A lone tryptophan sat at one edge of the binding site on the target, an HTH hxlR-type domain-containing protein from Hyphomicrobiales. Beside it stretched a mostly helical surface of mixed nonpolar and charged side chains.

Target sequence: MSGAVVSLKNRMPGARREIDLAGLDFGNCPVRDMMQQIGGKWSTLLLEVLADRPYRFGELRRMIPDISQRMLTQTLRDLQRDGYIDREVFPTKPPSVEYSMTELGRSLYQPLSQLLNWAEANHDAVRAARSHFDSTDK

Starting nanobody (VHH) sequence: EVQLVESGGGLVQPGGSLTLSCAASGSTFRILFSAWYRQAPGKKRELVAGIFSYGITTYADSVKGRFTISRDNAKNSVYLQMNSLRAEDTAVYYCAVIYYGMPGDYHWGQGTLVTVSS

Folding the sequences together gives this model.
């Protein structure tokens, strides 16, 4: 059973509208879809780096030595698939690959960077609130 | 004029600890990436640890679990805590920074020598 109908008729005077939770399509939610794509550790980092300038694959590997080649490749592919970055192959020997942020990617990064700034500025406050909750909830 | 000043190097016994510091000045641009590199005699300069503007860190496999990079944004400073030092950690350690909006080159400090020996 994937959904439930919640009746609000008996809780509030004058409220007759039922909310049909079974009709909600969480799989097609634009916000959820976008957050899943950029919510990974490496996705956010690569968007941050590529907001600076285009980078070649080897440059990204050297900058982030603890990402595997498979994970870097897959993360870049996912970002390209959603249109946030472009991939260009140069006819060198061996061929070299450069990644750059698209106009769509920059439009996403603008609000994302504000969220990241908030997170960095408030990290200590969030940790303090968590510690307080954990010590009083025991 | 961007300046990076390292400190904290020196001679230490195997198993010992050192803290390296790097103070950045001369720019109002936001820092994208702060890092420590090292170069041993006859070897290429290699990334040891890095910290990105939103706090994600990266480490070379050879130092994971022993070294910790951190920063203090109020002081424009980045630190490398080095624990359980080994002879192979002997090198000149360099602070490096990439700024947003500047041409994409690293800015480098002068280096500080770390010697690990008995």
């Amino acid at each position: 059973m994937s959904g439930a109908v919640v009746s609000l008729k008996n809780r509030m005077p004058g409220a007759r509208r039922e909310i049909d939770l079974a009709g909600l399509d969480f799989g097609n939610c634009p916000v959820r879809d976008m957050m899943q794509q950029i919510g990974g550790k490496w996705s956010t980092l690569l968007l941050e780096v590529l907001a600076d300038r285009p980078y070649r694959f080897g440059e990204l590997r050297r900058m982030i030595p603890d990402i595997s080649q498979r994970m870097l490749t897959q993360t870049l592919r996912d970002l390209q698939r959603d249109g946030y970055i472009d991939r260009e192959v140069f006819p060198t020997k061996p061929p070299s690959v450069e990644y750059s942020m698209t106009e769509l990617g920059r439009s996403l990064y603008q609000p994302l960077s504000q969220l990241l700034n908030w997170a960095e500025a408030n990290h200590d406050a969030v940790r303090a609130a968590r510690s307080h909750f954990d010590s009083t909830d025991k | 004029e961007v300046q990076l000043v390292e400190s904290g190097g020196g001679l230490v016994q195997p198993g010992g600890s050192l803290t390296l510091s790097c103070a950045a000045s001369g720019s109002t641009f936001r820092i994208l990436f702060s890092a420590w590199y090292r170069q041993a005699p006859g070897k290429k300069r290699e990334l040891v640890a890095g910290i990105f503007s939103y706090g994600i860190t990266t480490y070379a496999d050879s130092v994971k679990g022993r070294f910790t990079i951190s920063r203090d944004n109020a002081k424009n400073s980045v630190y490398l805590q080095m624990n359980s030092l080994r002879a192979e950690d002997t090198a000149v350690y360099y602070c490096a920074v990439i700024y947003y909006g500047m041409p994409g080159d690293y800015h480098w400090g002068q280096g500080t020598l770390v010697t690990v020996s008995s």

Every structure and every effect on binding described here was computed rather than measured. Each step mutated the working design, the best variant up to that point, and was compared with it. Residues are numbered sequentially along each chain, without an antibody numbering scheme.

## Step 1: positions 59 and 106

Mutating Y to E at position 59 in CDR2, together with Y to L at position 106 in CDR3, gave a poorer predicted binder. Both mutations removed an aromatic ring, but neither this variant nor the starting nanobody could be placed reliably on the target, so no contact explained the result. The starting sequence remained the working design.

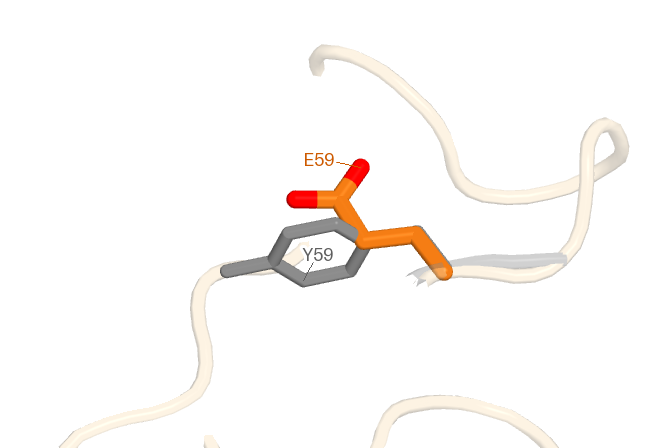
Y to E at position 59, with the old binder laid onto the new pose, the old side chain gray and the new one orange; target residues, blue in close-ups, are too distant to appear. Here and below, any dashes link polar atoms that lie close in one sampled model; a bond that most other predictions lack is treated as absent in the text.

## Step 2: position 100

The mutation of Y to F at position 100, in CDR3, was disfavored by the calculation. It kept the ring and removed only the hydroxyl. With the binding mode uncertain both before and after, the cost could not be traced to any target residue, and the tyrosine stayed.

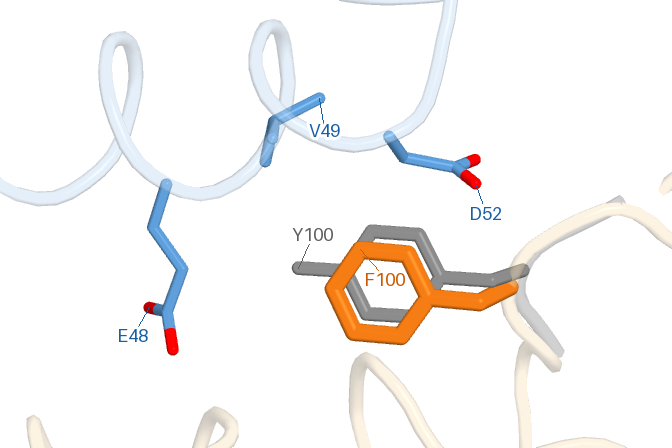
Y to F at position 100, with the old binder laid onto the new pose, near target E48, V49 and D52.

## Step 3: positions 52 and 105

A variant combining F to Y at position 52 in CDR2 with D to G at position 105 in CDR3 scored above the working design. The nanobody now had a well-defined placement. Its Y52 rested against target W42, L45, I64, P65 and D66, and formed a hydrogen bond with D66. Tyrosine suits such a spot, offering a ring to nonpolar neighbors and a hydroxyl to a carboxylate.

Binder G105 made no lasting contact, though losing a charge or gaining flexibility may have helped indirectly. The effects of the two mutations could not be separated, and both were carried forward.

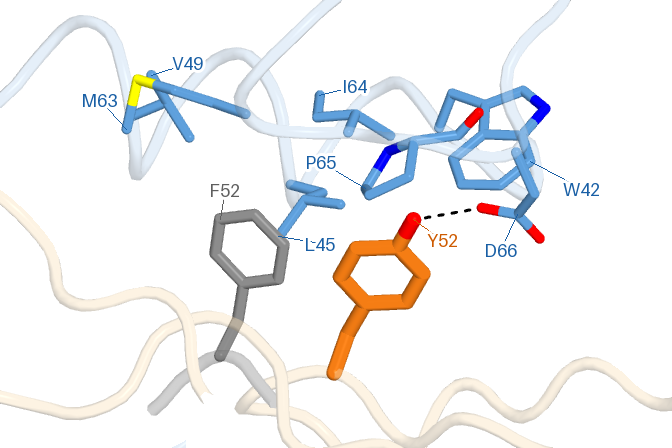
F to Y at position 52, among target W42, L45, I64, P65 and D66.

## Step 4: position 52

Changing Y to V at position 52 was predicted to diminish binding sharply. The tyrosine had linked target W42 and L45, on a helix, with the loop running from I64 to D66; with valine, the nanobody had no dependable placement. A short, branched side chain probably could not span that gap, and it had no hydroxyl for D66. Y52 was retained.

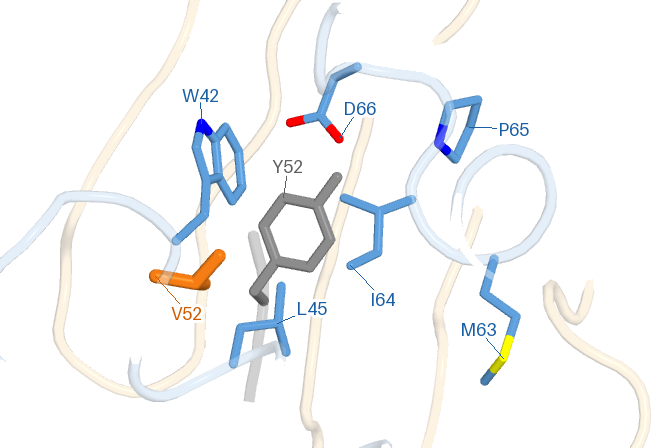
Y to V at position 52, with target W42, L45 and M63 through D66.

## Step 5: position 32

With L to F at position 32, in CDR1, the nanobody became a better predicted binder. Leucine had touched target L45, V49 and M63. Phenylalanine kept those neighbors and also reached E48 and I64, suggesting that the larger ring covered this mostly hydrophobic patch more fully.

The surrounding interface adjusted. Binder I56 gained contact with target L45, while binder Y52 parted from W42, binder Y100 parted from V49, and binder Y54 lost a hydrogen bond to E48. F32 joined the working design despite these losses.

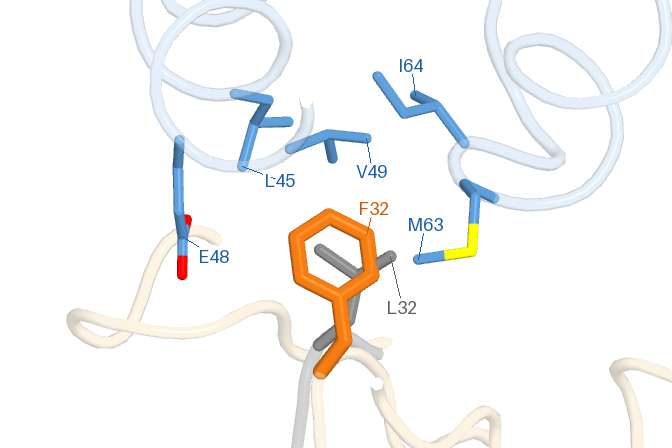
L to F at position 32, beside target L45, E48, V49, M63 and I64.

## Step 6: position 32

The variant with F to K at position 32 scored far below the working design. Lysine retained contact only with target E48, giving up L45, V49, M63 and I64. The neighboring binder F33 moved from target P65 onto L45, V49 and M63, while binder Y54 lost contact with E48 and binder I98 with P65. A charged side chain was probably a poor match for this greasy patch, even with a glutamate at its rim. F32 stayed.

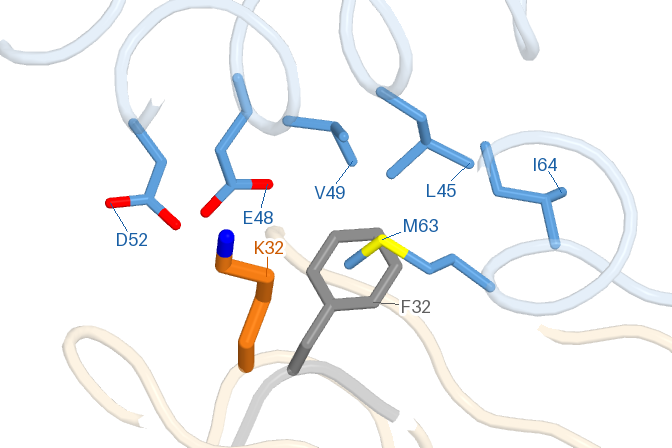
F to K at position 32, with target L45, E48, V49, D52, M63 and I64.

## Step 7: position 52

Mutating Y to S at position 52 was strongly disfavored by the calculation. Tyrosine had lain against target L45, I64, P65 and D66, whereas the serine variant could not be positioned with confidence. Serine also carries a hydroxyl, but holds it close to the backbone, presumably too far from D66 and without a ring to fill the intervening space. The mutation was dropped.

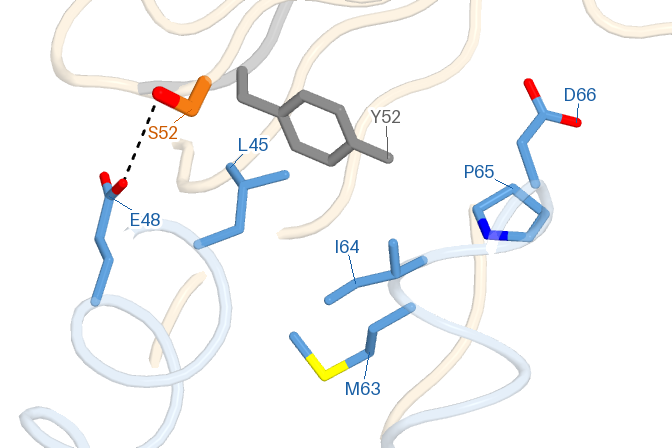
Y to S at position 52, near target L45, E48 and M63 through D66.

## Step 8: position 52

The mutation of Y to I at position 52 produced a much poorer predicted binder, and the binding mode again became uncertain. Isoleucine offered nonpolar bulk, but neither a flat ring for the target loop nor a hydrogen bond for D66. Taken with valine and serine, it suggested that this position needed tyrosine's combination of reach, shape and polar tip. The working design kept Y52.

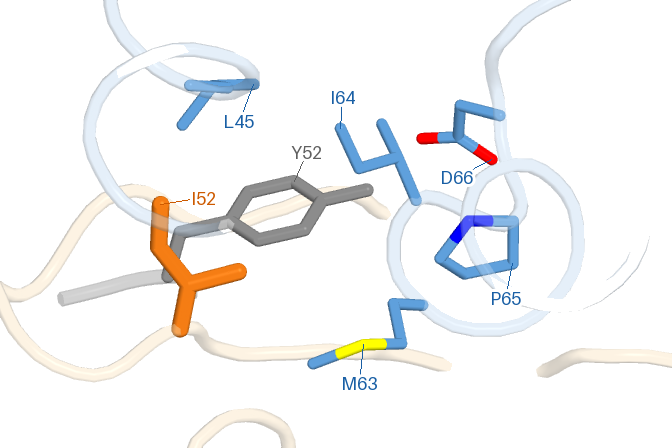
Y to I at position 52, beside target L45 and M63 through D66.

## Step 9: position 104

Changing G to P at position 104, in CDR3, was predicted to boost binding. Glycine had made no consistent contact, whereas the proline ring nestled against target Y55, E59 and M63. Proline commonly sits well against aromatic rings and methionine, and its restricted backbone may also have steadied the loop. P104 was carried forward.

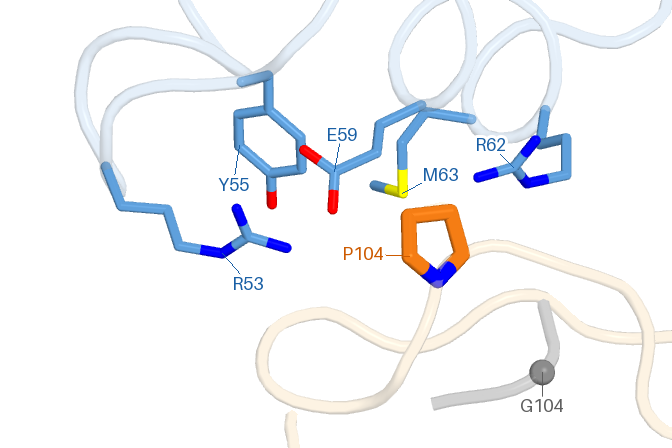
G to P at position 104, with the old binder laid onto the new pose, near target R53, Y55, E59, R62 and M63.

## Step 10: position 104

A variant with P to Y at position 104 scored below the working design. Although larger, tyrosine touched only target R62 and gave up the contacts with Y55, E59 and M63. Proline had thus outranked both a smaller and a larger residue, which pointed to its compact shape or backbone constraint as the useful feature. It stayed in place.

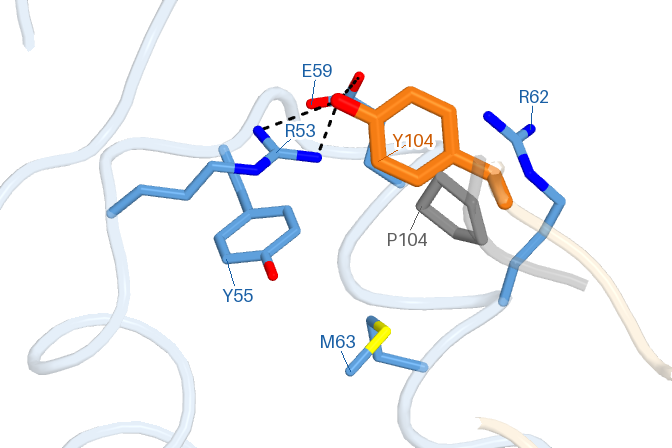
P to Y at position 104, with target R53, Y55, E59, R62 and M63.

## Step 11: position 55

Mutating G to R at position 55, in CDR2, left predicted binding essentially unchanged. Glycine had only grazed target E120; arginine lay against it and formed a hydrogen bond to its backbone. However, the binder's framework residue R71 lost its salt bridge to that same glutamate, and binder Y54 lost contact with target E48. The gains and losses appeared to cancel, and G55 was kept.

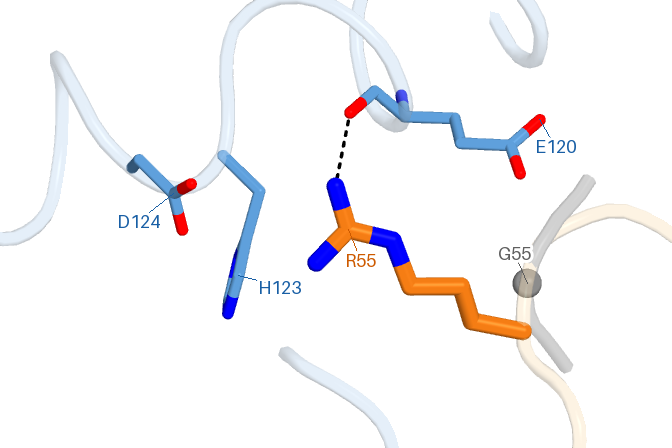
G to R at position 55, near target E120, H123 and D124.

## Step 12: positions 54 and 105

Together, Y to L at position 54 in CDR2 and G to Y at position 105 in CDR3 were disfavored by the calculation. Leucine still touched target E48 and L116, but lacked the old tyrosine's contact with N117 and its hydrogen bond to Y109. At position 105, glycine had brushed target R62, and the new tyrosine found no stable partner.

Nearby, the backbones of binder G101 and M102 gained hydrogen bonds to target D52 and R53, respectively, while binder P104 lost contact with target Y55. Either mutation could have been responsible for the decline, and neither was adopted.

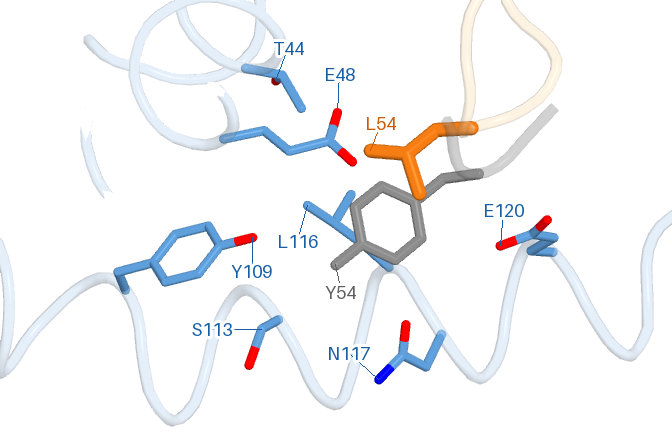
Y to L at position 54, among target E48, Y109, S113, L116 and N117.

## Step 13: position 100

The mutation of Y to L at position 100 yielded a better predicted binder. Tyrosine had touched target E48 and D52, with a hydrogen bond to E48. Leucine kept D52 and reached the nonpolar V49, while binder R30 formed a salt bridge with E48.

Removing the hydroxyl alone had been unfavorable in step 2, albeit in a different background. The benefit therefore more likely came from leucine's smaller, branched shape, which may have fitted against V49 while leaving room around E48. L100 entered the working design.

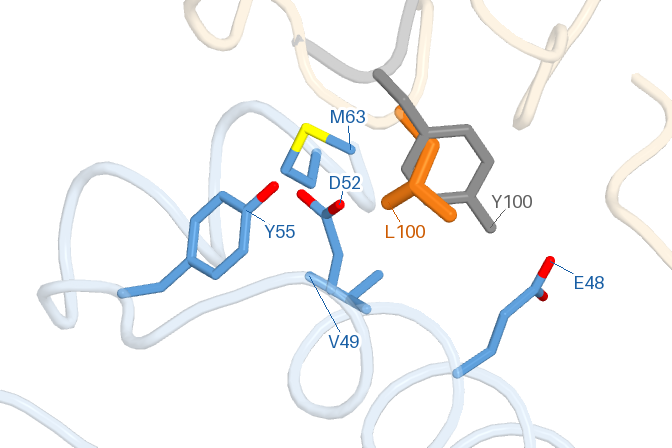
Y to L at position 100, with target E48, V49, D52, Y55 and M63.

## Step 14: position 30

Changing R to F at position 30, in CDR1, was predicted to diminish binding. Arginine's salt bridge with target E48 gave way to a glancing contact from the ring. This may have left a large hydrophobic group beside a charge, with little surface to bury itself against. R30 was retained.

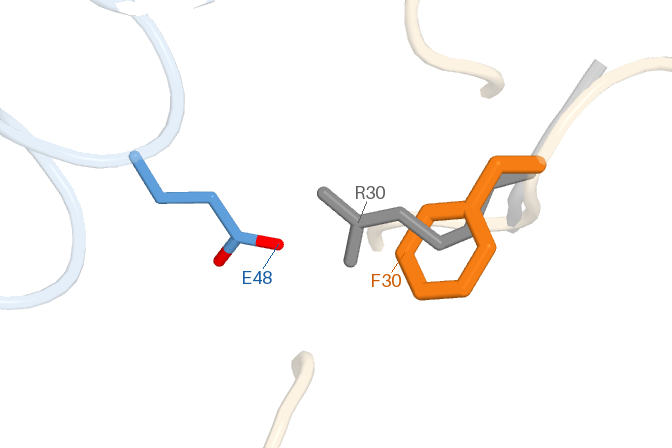
R to F at position 30, beside target E48.

## Step 15: position 30

With R to N at position 30, the nanobody scored about level with the working design. Asparagine made no persistent target contact, so the salt bridge to E48 appeared dispensable, as exposed salt bridges often are. This suggested that phenylalanine's penalty had owed more to its bulk or hydrophobicity than to the missing charge. The working design kept R30.

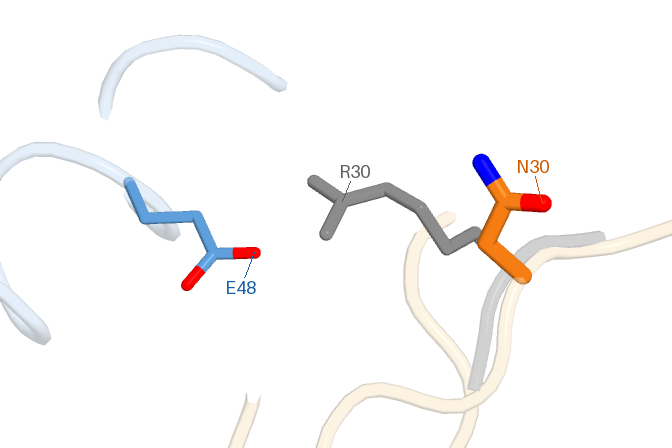
R to N at position 30, near target E48.

## Step 16: position 56

Mutating I to V at position 56, in CDR2, made little difference to predicted binding. Valine, one carbon smaller, kept contact with target K41 but no longer reached L45. Elsewhere, binder Y52 regained contact with target W42, and binder L100 parted from target D52. The position seemed to tolerate modest trimming, but I56 stayed.

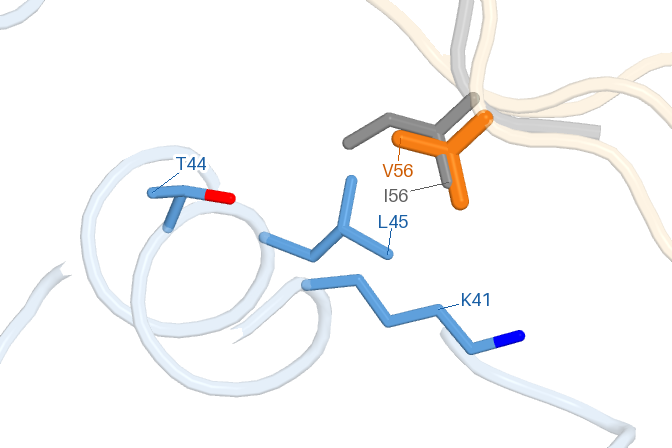
I to V at position 56, with target K41, T44 and L45.

## Step 17: positions 30 and 54

The combination of R to P at position 30 and Y to D at position 54 scored far below the working design, and its placement on the target was unreliable. Previously, binder R30 had paired with target E48, while binder Y54 had touched E48, S113, L116 and N117 and formed a hydrogen bond to Y109.

Aspartate would bring a negative charge near target E48 and E120, and proline might distort CDR1. The tolerance for asparagine at position 30 argued against the lost salt bridge as the main cause, but neither mutation was tested alone. Both were discarded.

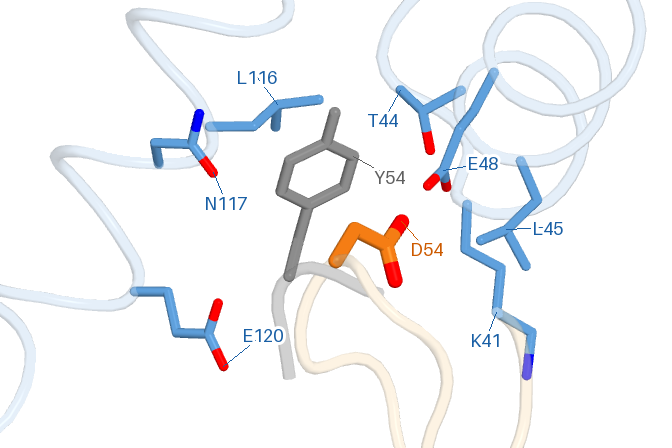
Y to D at position 54, with the variant laid onto the earlier design's pose, near target L45, E48, L116, N117 and E120.

## The final design

The best design overall was the one from step 13, a far better predicted binder than the start, with a confidently modelled interface. It carried L to F at position 32, F to Y at position 52, Y to L at position 100, G to P at position 104 and D to G at position 105.

Final sequence: EVQLVESGGGLVQPGGSLTLSCAASGSTFRIFFSAWYRQAPGKKRELVAGIYSYGITTYADSVKGRFTISRDNAKNSVYLQMNSLRAEDTAVYYCAVIYLGMPPGYHWGQGTLVTVSS

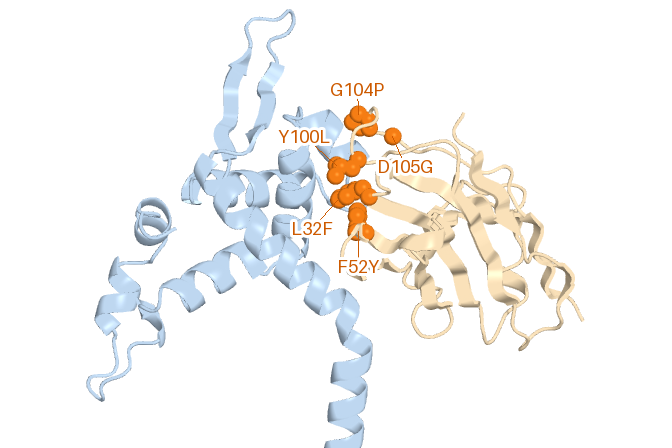
The whole final complex, with the target pale blue, the binder pale orange and the side chains that differ from the start as orange spheres.

## What the predictions favored

The predictions favored an aromatic core on the binder: F32 over the hydrophobic patch of target L45, V49, M63 and I64, and Y52 along the adjoining loop with its hydroxyl reaching D66. Binder Y54 extended the interface toward target Y109, L116 and N117, although it was only ever mutated alongside another residue. In CDR3, compact nonpolar side chains were preferred, with L100 against target V49 and D52, and P104 against target Y55, E59 and M63.

Around this core, binder F33, I98 and Y106 gathered on target P65, while binder S53, T58 and R71 made polar contacts with the acidic E48, D66 and E120, respectively; their individual worth was untested. The calculation accepted arginine or asparagine at binder position 30, glycine or arginine at 55, and isoleucine or valine at 56.

The predictions argued against phenylalanine at position 30 and tyrosine at 104. They argued most strongly against valine, serine or isoleucine at 52, lysine at 32, and the pairing of proline at 30 with aspartate at 54.